# A helical minibinder against ribosome-recycling factor

Ribosome-recycling factor is a bacterial protein that helps take the ribosome apart once translation has ended. The site considered here is a helical surface on which charged side chains surround a small nonpolar patch.

Target sequence: MIDDIKSDSEERMSRAIEALGTHFNKIRTGRAHPSILDGVMVSYYGSATPLSQVANVTVLDARTLSISPWEKNIVPEIEKAIMKSDLGLNPVTTGDLIRVPMPMLTEETRKGYIKRARAEAESARVSIRNVRRDALAEVKALVKDKEISEDDERRAADEIQQITNKYVAEVDKALSAKEKDLMEI

Starting binder, 68 residues: EWERLARRIKSERLRRLYEEAVRLARAAGSERTIELLASIAIDYLDDPRLDEAEFAPRFRVLYDLFTQ

Co-folded model of the target and the binder:
């Protein structure tokens, strides 16, 4: 019935928002995040050890990670591990603290990433509107089969449109947040 | 299919934007973008208002992928 059509529509639209988030995560922003170093293995007393087990990794600022090793003597091994990781990172050590600056995006690359983010948002909007189209077709079939009235159809169409507007607004919010992140680098 | 959709778009400016975006997407080998453009065109043709101001930006977002 109508409630099932609406519930299915919300579920499908929510999946479009999740897919958008996945696509946005593939667009590198240059923002410092400790997870960038999750795969780094450090030679600790001859044993390959995750970086998180020999140091505290925090965000120093929007584009810089801070690594505080628990032992001073492991600093050279941490630097080597980061350099070997093929992440394009160049650690800079001052005293006991290792700073890892994120490379800056060029103006040209940033503009390209913004265009890609906008296109992914439009893809999400298309998916959301396709869900609306399917839902309206199901409602119309119920009228044709005389399971609901035309007045019920009009009410259902309005409700489906309100759900659609909600999820399109979520796309707009996600895009704005992504654009802001891309502009801060 | 895109040629048939293009012929149904009465606004010459909107039709040209759609056609040019499709041309660029084809040259780039982006079947995904061609399908997105078609979906937007269908949404436009199904909208009883035929509001060019609402739909032109949607085509332009995809057009911009292939231009500087």
């Amino acid at each position: 019935m109508i409630d099932d059509i609406k519930s299915d529509s919300e579920e499908r639209m929510s999946r479009a928002i999740e897919a958008l988030g996945t696509h946005f995560n593939k667009i590198r922003t240059g923002r410092a995040h400790p997870s960038i170093l999750d795969g780094v293995m450090v030679s600790y007393y001859g044993s390959a050890t995750p970086l998180s087990q020999v140091a505290n990794v925090t965000v120093l600022d929007a584009r810089t990670l801070s690594i505080s090793p628990w032992e001073k003597n492991i600093v050279p091994e941490i630097e080597k591990a980061i350099m070997k990781s093929d992440l394009g990172l160049n650690p800079v050590t001052t005293g006991d603290l290792i700073r890892v600056p994120m490379p800056m995006l060029t103006e040209e690359t940033r503009k390209g990433y913004i265009k890609r983010a906008r296109a992914e948002a439009e893809s999400a909007r298309v998916s959301i509107r396709n869900v609306r189209r399917d839902a309206l077709a199901e409602v119309k079939a119920l009228v044709k089969d005389k399971e609901i009235s035309e007045d019920d159809e009009r009410r259902a169409a309005d409700e489906i449109q309100q759900i659609t507007n909600k999820y399109v607004a979520e796309v707009d919010k996600a895009l704005s947040a992504k654009e802001k992140d891309l502009m801060e680098i | 299919e895109w040629e048939r959709l293009a012929r149904r778009i009465k606004s010459e400016r909107l039709r040209r934007l759609y056609e040019e975006a499709v041309r660029l997407a084809r040259a780039a080998g982006s079947e995904r973008t061609i399908e997105l453009l078609a979906s937007i065109a269908i949404d436009y043709l199904d909208d009883p208002r035929l509001d060019e101001a609402e739909f032109a930006p949607r085509f332009r977002v995809l057009y911009d992928l292939f231009t500087q």

Every effect on binding described here is predicted by computation, as is every structure, and none has been measured.

In the starting complex, the binder engages the target mainly through its third and fourth helices. On the third, Arg32 forms a salt bridge with target Glu120 and a hydrogen bond to Ser123. Binder Leu36 and Ile40 meet at target Val126, and binder Asp43 pairs with target Arg133. On the fourth, Arg58 pairs with target Glu122, while Val61, Leu62 and Leu65 gather around target Ala119. Just beyond, binder Thr67 makes a backbone hydrogen bond with target Lys115.

Each candidate is made from the best design so far, called the incumbent, and is compared with it.

## Glu3 to Arg

Replacing the binder's Glu3 with Arg is predicted to be harmless, and the starting design remains the incumbent. The position lies in the first helix, where neither side chain makes a lasting contact with the target. Reversing the charge probably matters little because there is no partner to attract or repel.

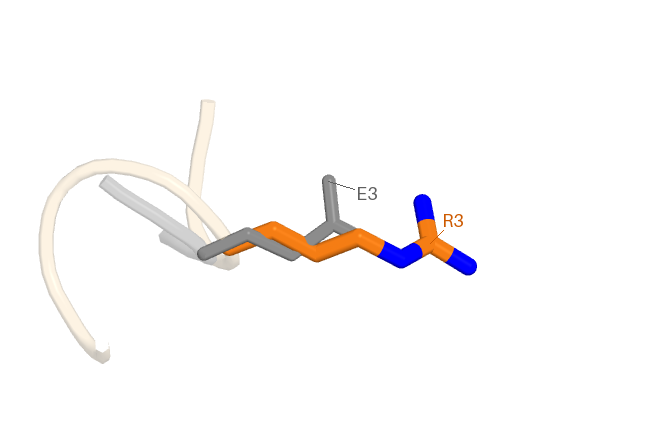
Glu3 to Arg, with no target residue near enough to draw; in the close-ups, old side chains are gray, new ones orange and target residues blue. Only one of the repeated predictions is pictured each time, with dashes for its possible hydrogen bonds; only those that persist from model to model count as bonds in the text.

## Val61 to Ile

With Val61 changed to Ile, the candidate scores above the incumbent and takes its place. Both side chains rest against target Arg118 and Ala119 from the binder's fourth helix. Isoleucine keeps valine's branched shape and adds one carbon, so it plausibly fills the same space more completely, against the alanine's methyl group and the nonpolar stem of the arginine.

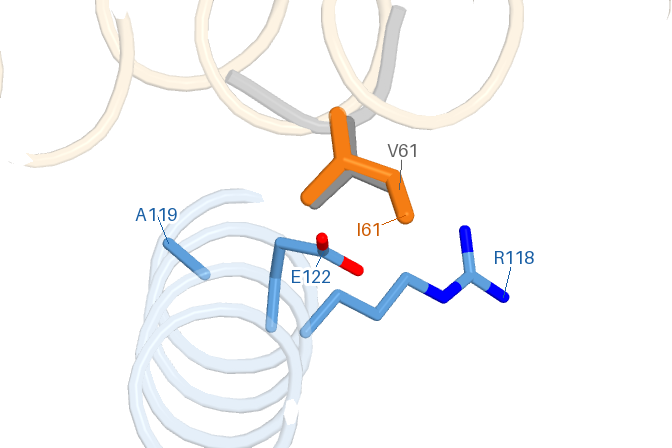
Val61 to Ile, beside target Arg118, Ala119 and Glu122.

## Arg58 to Glu

Arg58 to Glu is predicted to be very harmful and is dropped. In the incumbent, this fourth-helix arginine lies along target Glu122 and forms a salt bridge with it, although it also comes close to the positive Arg129. Glutamate would reverse both relationships, but the candidate has no reliable placement on the target, so its contacts cannot be read. In this setting, the bridge to Glu122 appears to be an important support.

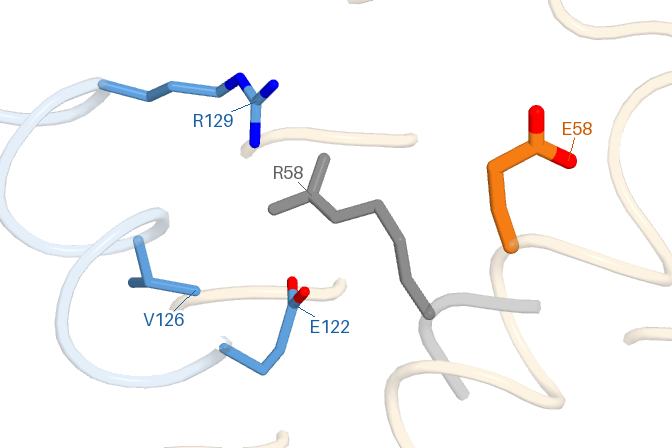
Arg58 to Glu, overlaid on the incumbent's pose, with target Glu122, Val126 and Arg129.

## Leu36 to Tyr, Ile40 to Val and Leu62 to Ile

A candidate combining Leu36 to Tyr, Ile40 to Val and Leu62 to Ile scores far below the incumbent, which stays. All three original side chains touch the target: Leu36 at Ser123 and Val126, Ile40 at Glu122 and Val126, and Leu62 at Ala119. The replacements enlarge the first, shorten the second and shift the branch point of the third. The way the new binder sits is left uncertain, and this comparison cannot divide the blame.

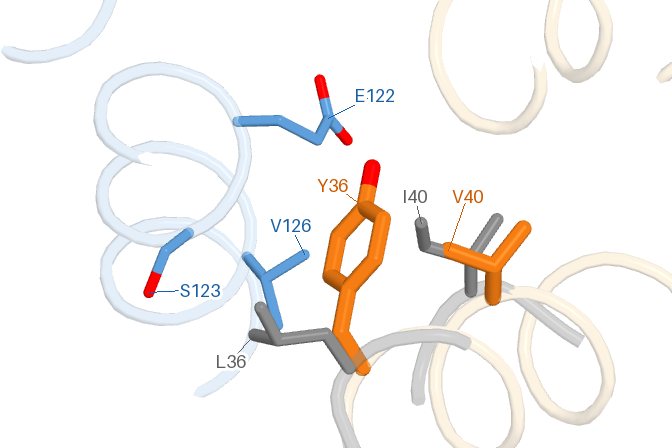
Leu36 to Tyr and Ile40 to Val, overlaid on the incumbent's pose, with target Glu122, Ser123 and Val126.

## Arg58 to Asn

Changing Arg58 to Asn drops the score far below the incumbent's, and the arginine is retained. Asparagine is short and neutral, so it would remove the repulsion from target Arg129 but could form no salt bridge with Glu122. No dependable pose emerges. Relief from a like charge does not seem to repay the loss of the arginine's pairing and packing.

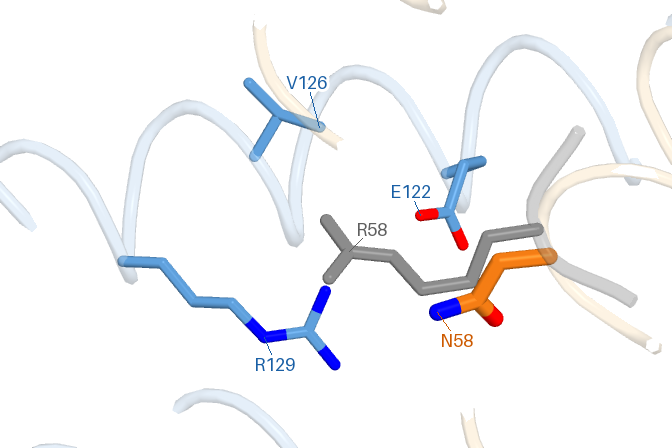
Arg58 to Asn, with target Glu122, Val126 and Arg129.

## Ile40 to Val

On its own, Ile40 to Val is predicted to be severely harmful and is not kept. The isoleucine reaches from the third helix to target Glu122 and Val126, whereas the valine candidate cannot be placed with confidence. Losing a single carbon probably loosens a close fit. This replacement could be enough to explain the earlier triple change, which therefore says little about Tyr36 or Ile62.

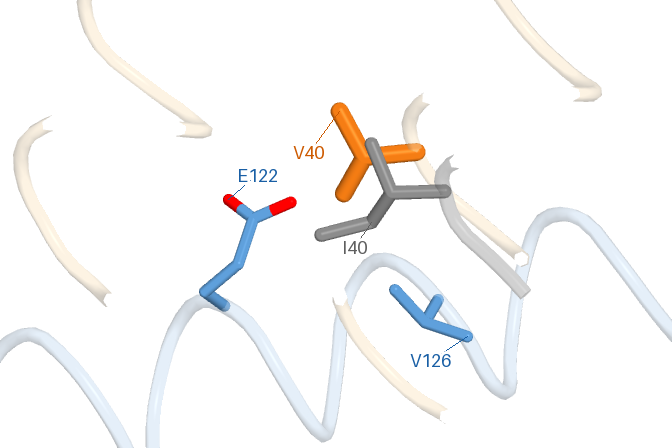
Ile40 to Val, with target Glu122 and Val126.

## Leu50 to Met

Leu50 to Met is predicted to be helpful, and the candidate, which also carries Ile61, becomes the incumbent. The position is in the loop between the binder's third and fourth helices, and neither residue touches the target consistently. The contacts do not explain the gain, though a more flexible side chain might help the loop settle.

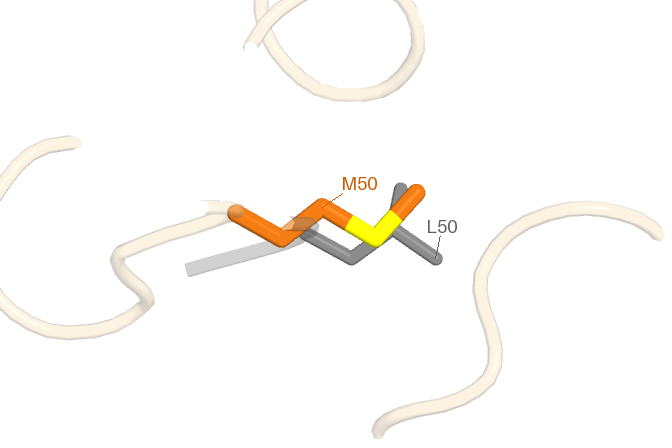
Leu50 to Met, with no target residue close enough to show.

## Leu62 to His

The candidate bearing Leu62 to His scores far below the incumbent and is discarded. Leucine covers target Ala119, whose methyl side chain offers no hydrogen-bonding partner. A rigid, polar histidine ring probably suits that surface poorly, although the resulting pose is too uncertain to show what it does.

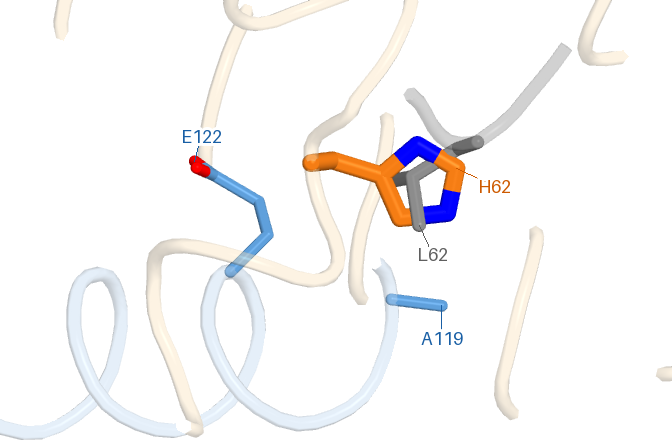
Leu62 to His, overlaid on the incumbent's pose, with target Ala119 and Glu122.

## Leu65 to Tyr

Exchanging Leu65 for Tyr is predicted to do great harm, so leucine stays. Near the end of the fourth helix, both side chains lie against target Arg116 and Ala119. The unchanged partners leave the loss unexplained. One possibility is that the larger, flatter ring fits the same spot less comfortably.

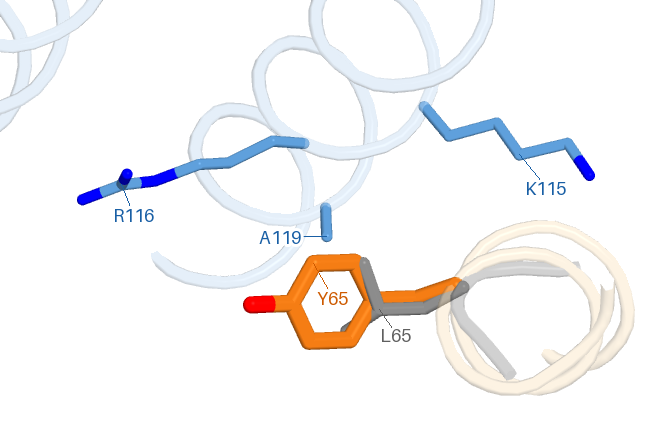
Leu65 to Tyr, with target Lys115, Arg116 and Ala119.

## Ser11 to Asn, Asp46 to Glu and Asp64 to Asn

Together, Ser11 to Asn, Asp46 to Glu and Asp64 to Asn score below the incumbent, and none is carried forward. Position 11, in a loop, has no lasting target contact in either form. On the third helix, Asp46 only grazes target Arg133, while the longer glutamate forms a salt bridge with it. On the fourth, Asp64 rests against target Lys115, but the neutral asparagine hardly reaches it. That weakened contact may outweigh the new bridge, though the three effects cannot be separated.

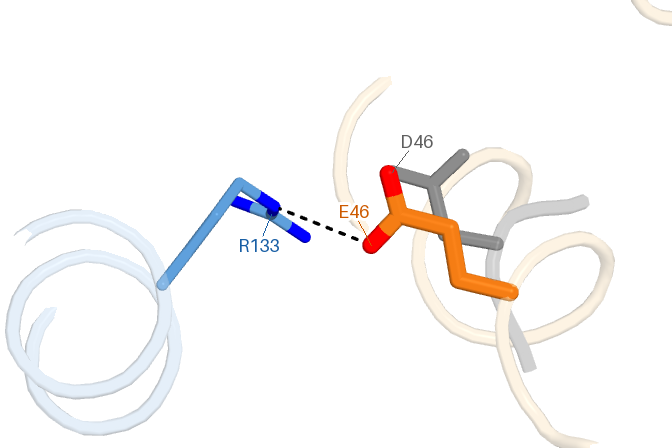
Asp46 to Glu, with target Arg133.

## Ser39 to Tyr, Leu62 to Val and Thr67 to Gln

The combination of Ser39 to Tyr, Leu62 to Val and Thr67 to Gln is predicted to be highly harmful, leaving the incumbent in place. Ser39, on the third helix, just brushes target Val126 and Asn130, where a tyrosine might be crowded. Valine might cover target Ala119 less fully than Leu62 does. Thr67 bonds to target Lys115 through the backbone, an interaction that a new side chain need not break. With no trustworthy pose, none of these can be singled out.

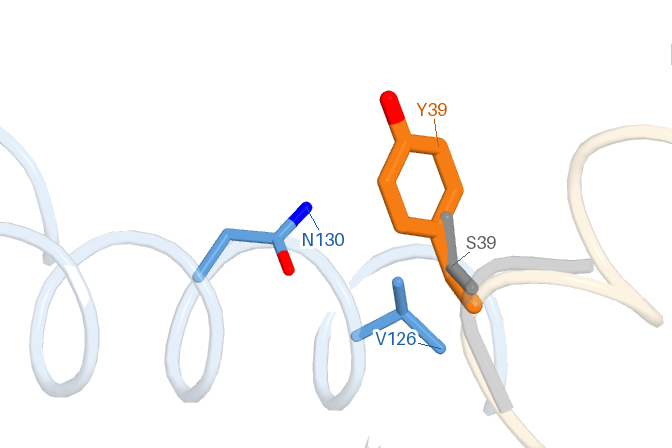
Ser39 to Tyr, with target Val126 and Asn130.

## Leu36 to Asn, Ala38 to Glu and Arg58 to Glu

With Leu36 to Asn, Ala38 to Glu and Arg58 to Glu, the candidate scores above the incumbent and succeeds it. Asn36 keeps the leucine's contacts with target Ser123 and Val126 and adds a hydrogen bond to the serine. Position 38, also on the third helix, has no steady target contact before or after. Glu58 still lies against target Glu122, now as a like charge, but forms a salt bridge with Arg129.

Other binder residues gain contacts too. Ser39 makes a backbone hydrogen bond with target Arg133, Ile42 leans on that same arginine, and Asp43 settles against target Arg129.

Arg58 to Glu alone was predicted to be very harmful, so its effect depends on its surroundings, which now include Asn36, Glu38 and Met50. These may support a slightly different seating in which pairing with Arg129 becomes worthwhile. The credit belongs to the combination.

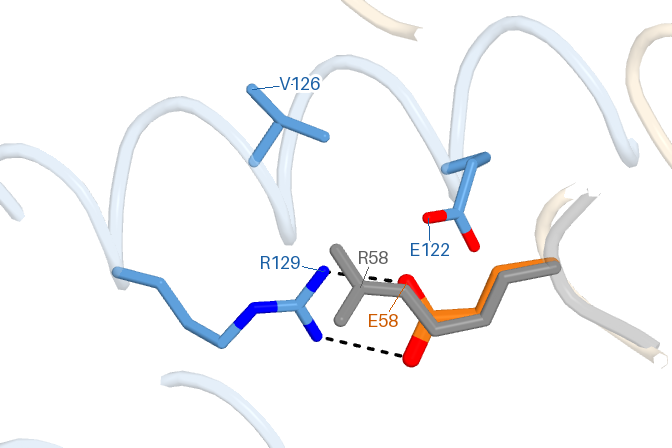
Arg58 to Glu, with target Glu122, Val126 and Arg129.

## Arg26 to Glu, Pro57 to Ala and Phe59 to Val

Arg26 to Glu, Pro57 to Ala and Phe59 to Val are jointly predicted to be helpful, and all three pass into the new incumbent. Position 26 is on the second helix and the others on the fourth, and none touches the target steadily in either form. Elsewhere, binder Asp47 gains a salt bridge with target Arg132, and Ile61 comes against target Glu122. Binder Arg49 also approaches Arg132, a potentially repulsive encounter.

The benefit is presumably indirect. Removing a proline may regularize the helix, a smaller residue at 59 may alter internal packing, and Glu26 makes the binder more negative opposite an arginine-rich site. These possibilities are not tested separately.

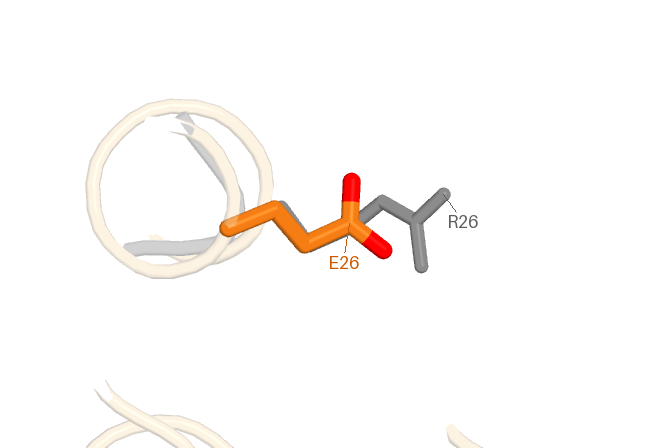
Arg26 to Glu, with no target residue within drawing range.

## Glu52 to Asp

Glu52 to Asp scores about level with the incumbent and is not adopted. The replacement shortens a fourth-helix side chain while preserving its charge. Neither form holds a target contact, which fits the lack of effect.

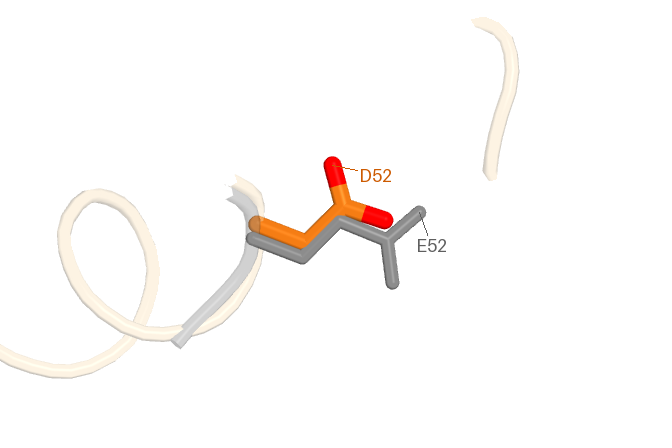
Glu52 to Asp, with no target residue near enough to appear.

## Glu3 to Arg

Applied to the present incumbent, Glu3 to Arg is predicted to be harmless, and Glu3 stays. As in the starting design, neither side chain engages the target. The changes accumulated elsewhere have apparently given this first-helix position no new role.

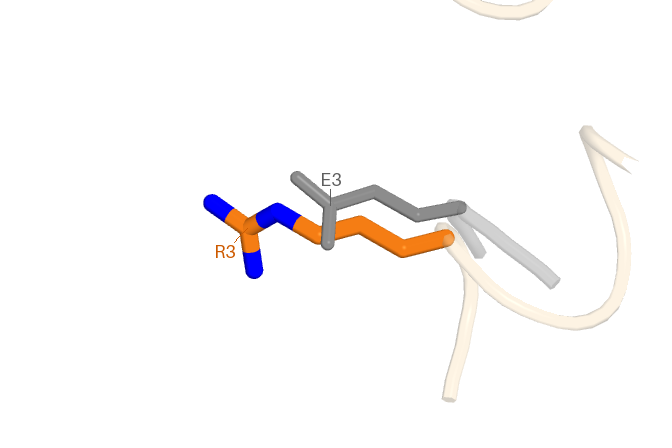
Glu3 to Arg, with no target residue close enough to draw.

## What the target wants from a binder

The best design carries Glu26, Asn36, Glu38, Met50, Ala57, Glu58, Val59 and Ile61. It scores far above the starting binder, and its interface is predicted with confidence.

Final sequence: EWERLARRIKSERLRRLYEEAVRLAEAAGSERTIENLESIAIDYLDDPRMDEAEFAAEVRILYDLFTQ

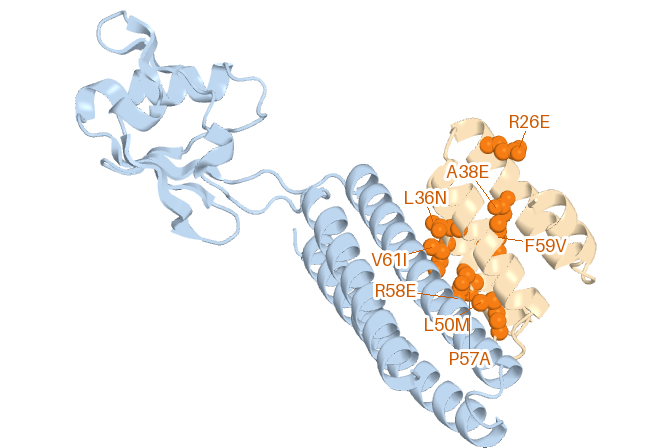
The final complex, with the target pale blue, the binder pale orange and the side chains that differ from the start as orange spheres.

The predictions favor closely fitted aliphatic side chains over the target's nonpolar patch. Binder Ile40 covers target Val126 and Glu122, Ile61 meets Arg118 and Glu122, and Leu62 and Leu65 cover Ala119. Beside them, a small polar residue, Asn36, bonds to target Ser123 as part of a favorable combination.

Around this center, the modelled interface relies on complementary charges. Binder Asp43, Asp47 and Glu58 answer target Arg129, Arg132 and Arg133, while binder Arg32 pairs with target Glu120. The backbone bond between binder Thr67 and target Lys115 holds the far end. Of these charged positions, only 58 is varied, and it appears to need a salt bridge: Arg toward Glu122 or, with suitable accompanying replacements, Glu toward Arg129.

The predictions argue against shortening Ile40, placing histidine at 62 or tyrosine at 65, and exchanging Arg58 for Asn or Glu in isolation. They also favor attention to residues away from the interface, where some replacements make no difference and others improve the predicted binding without a steady contact of their own.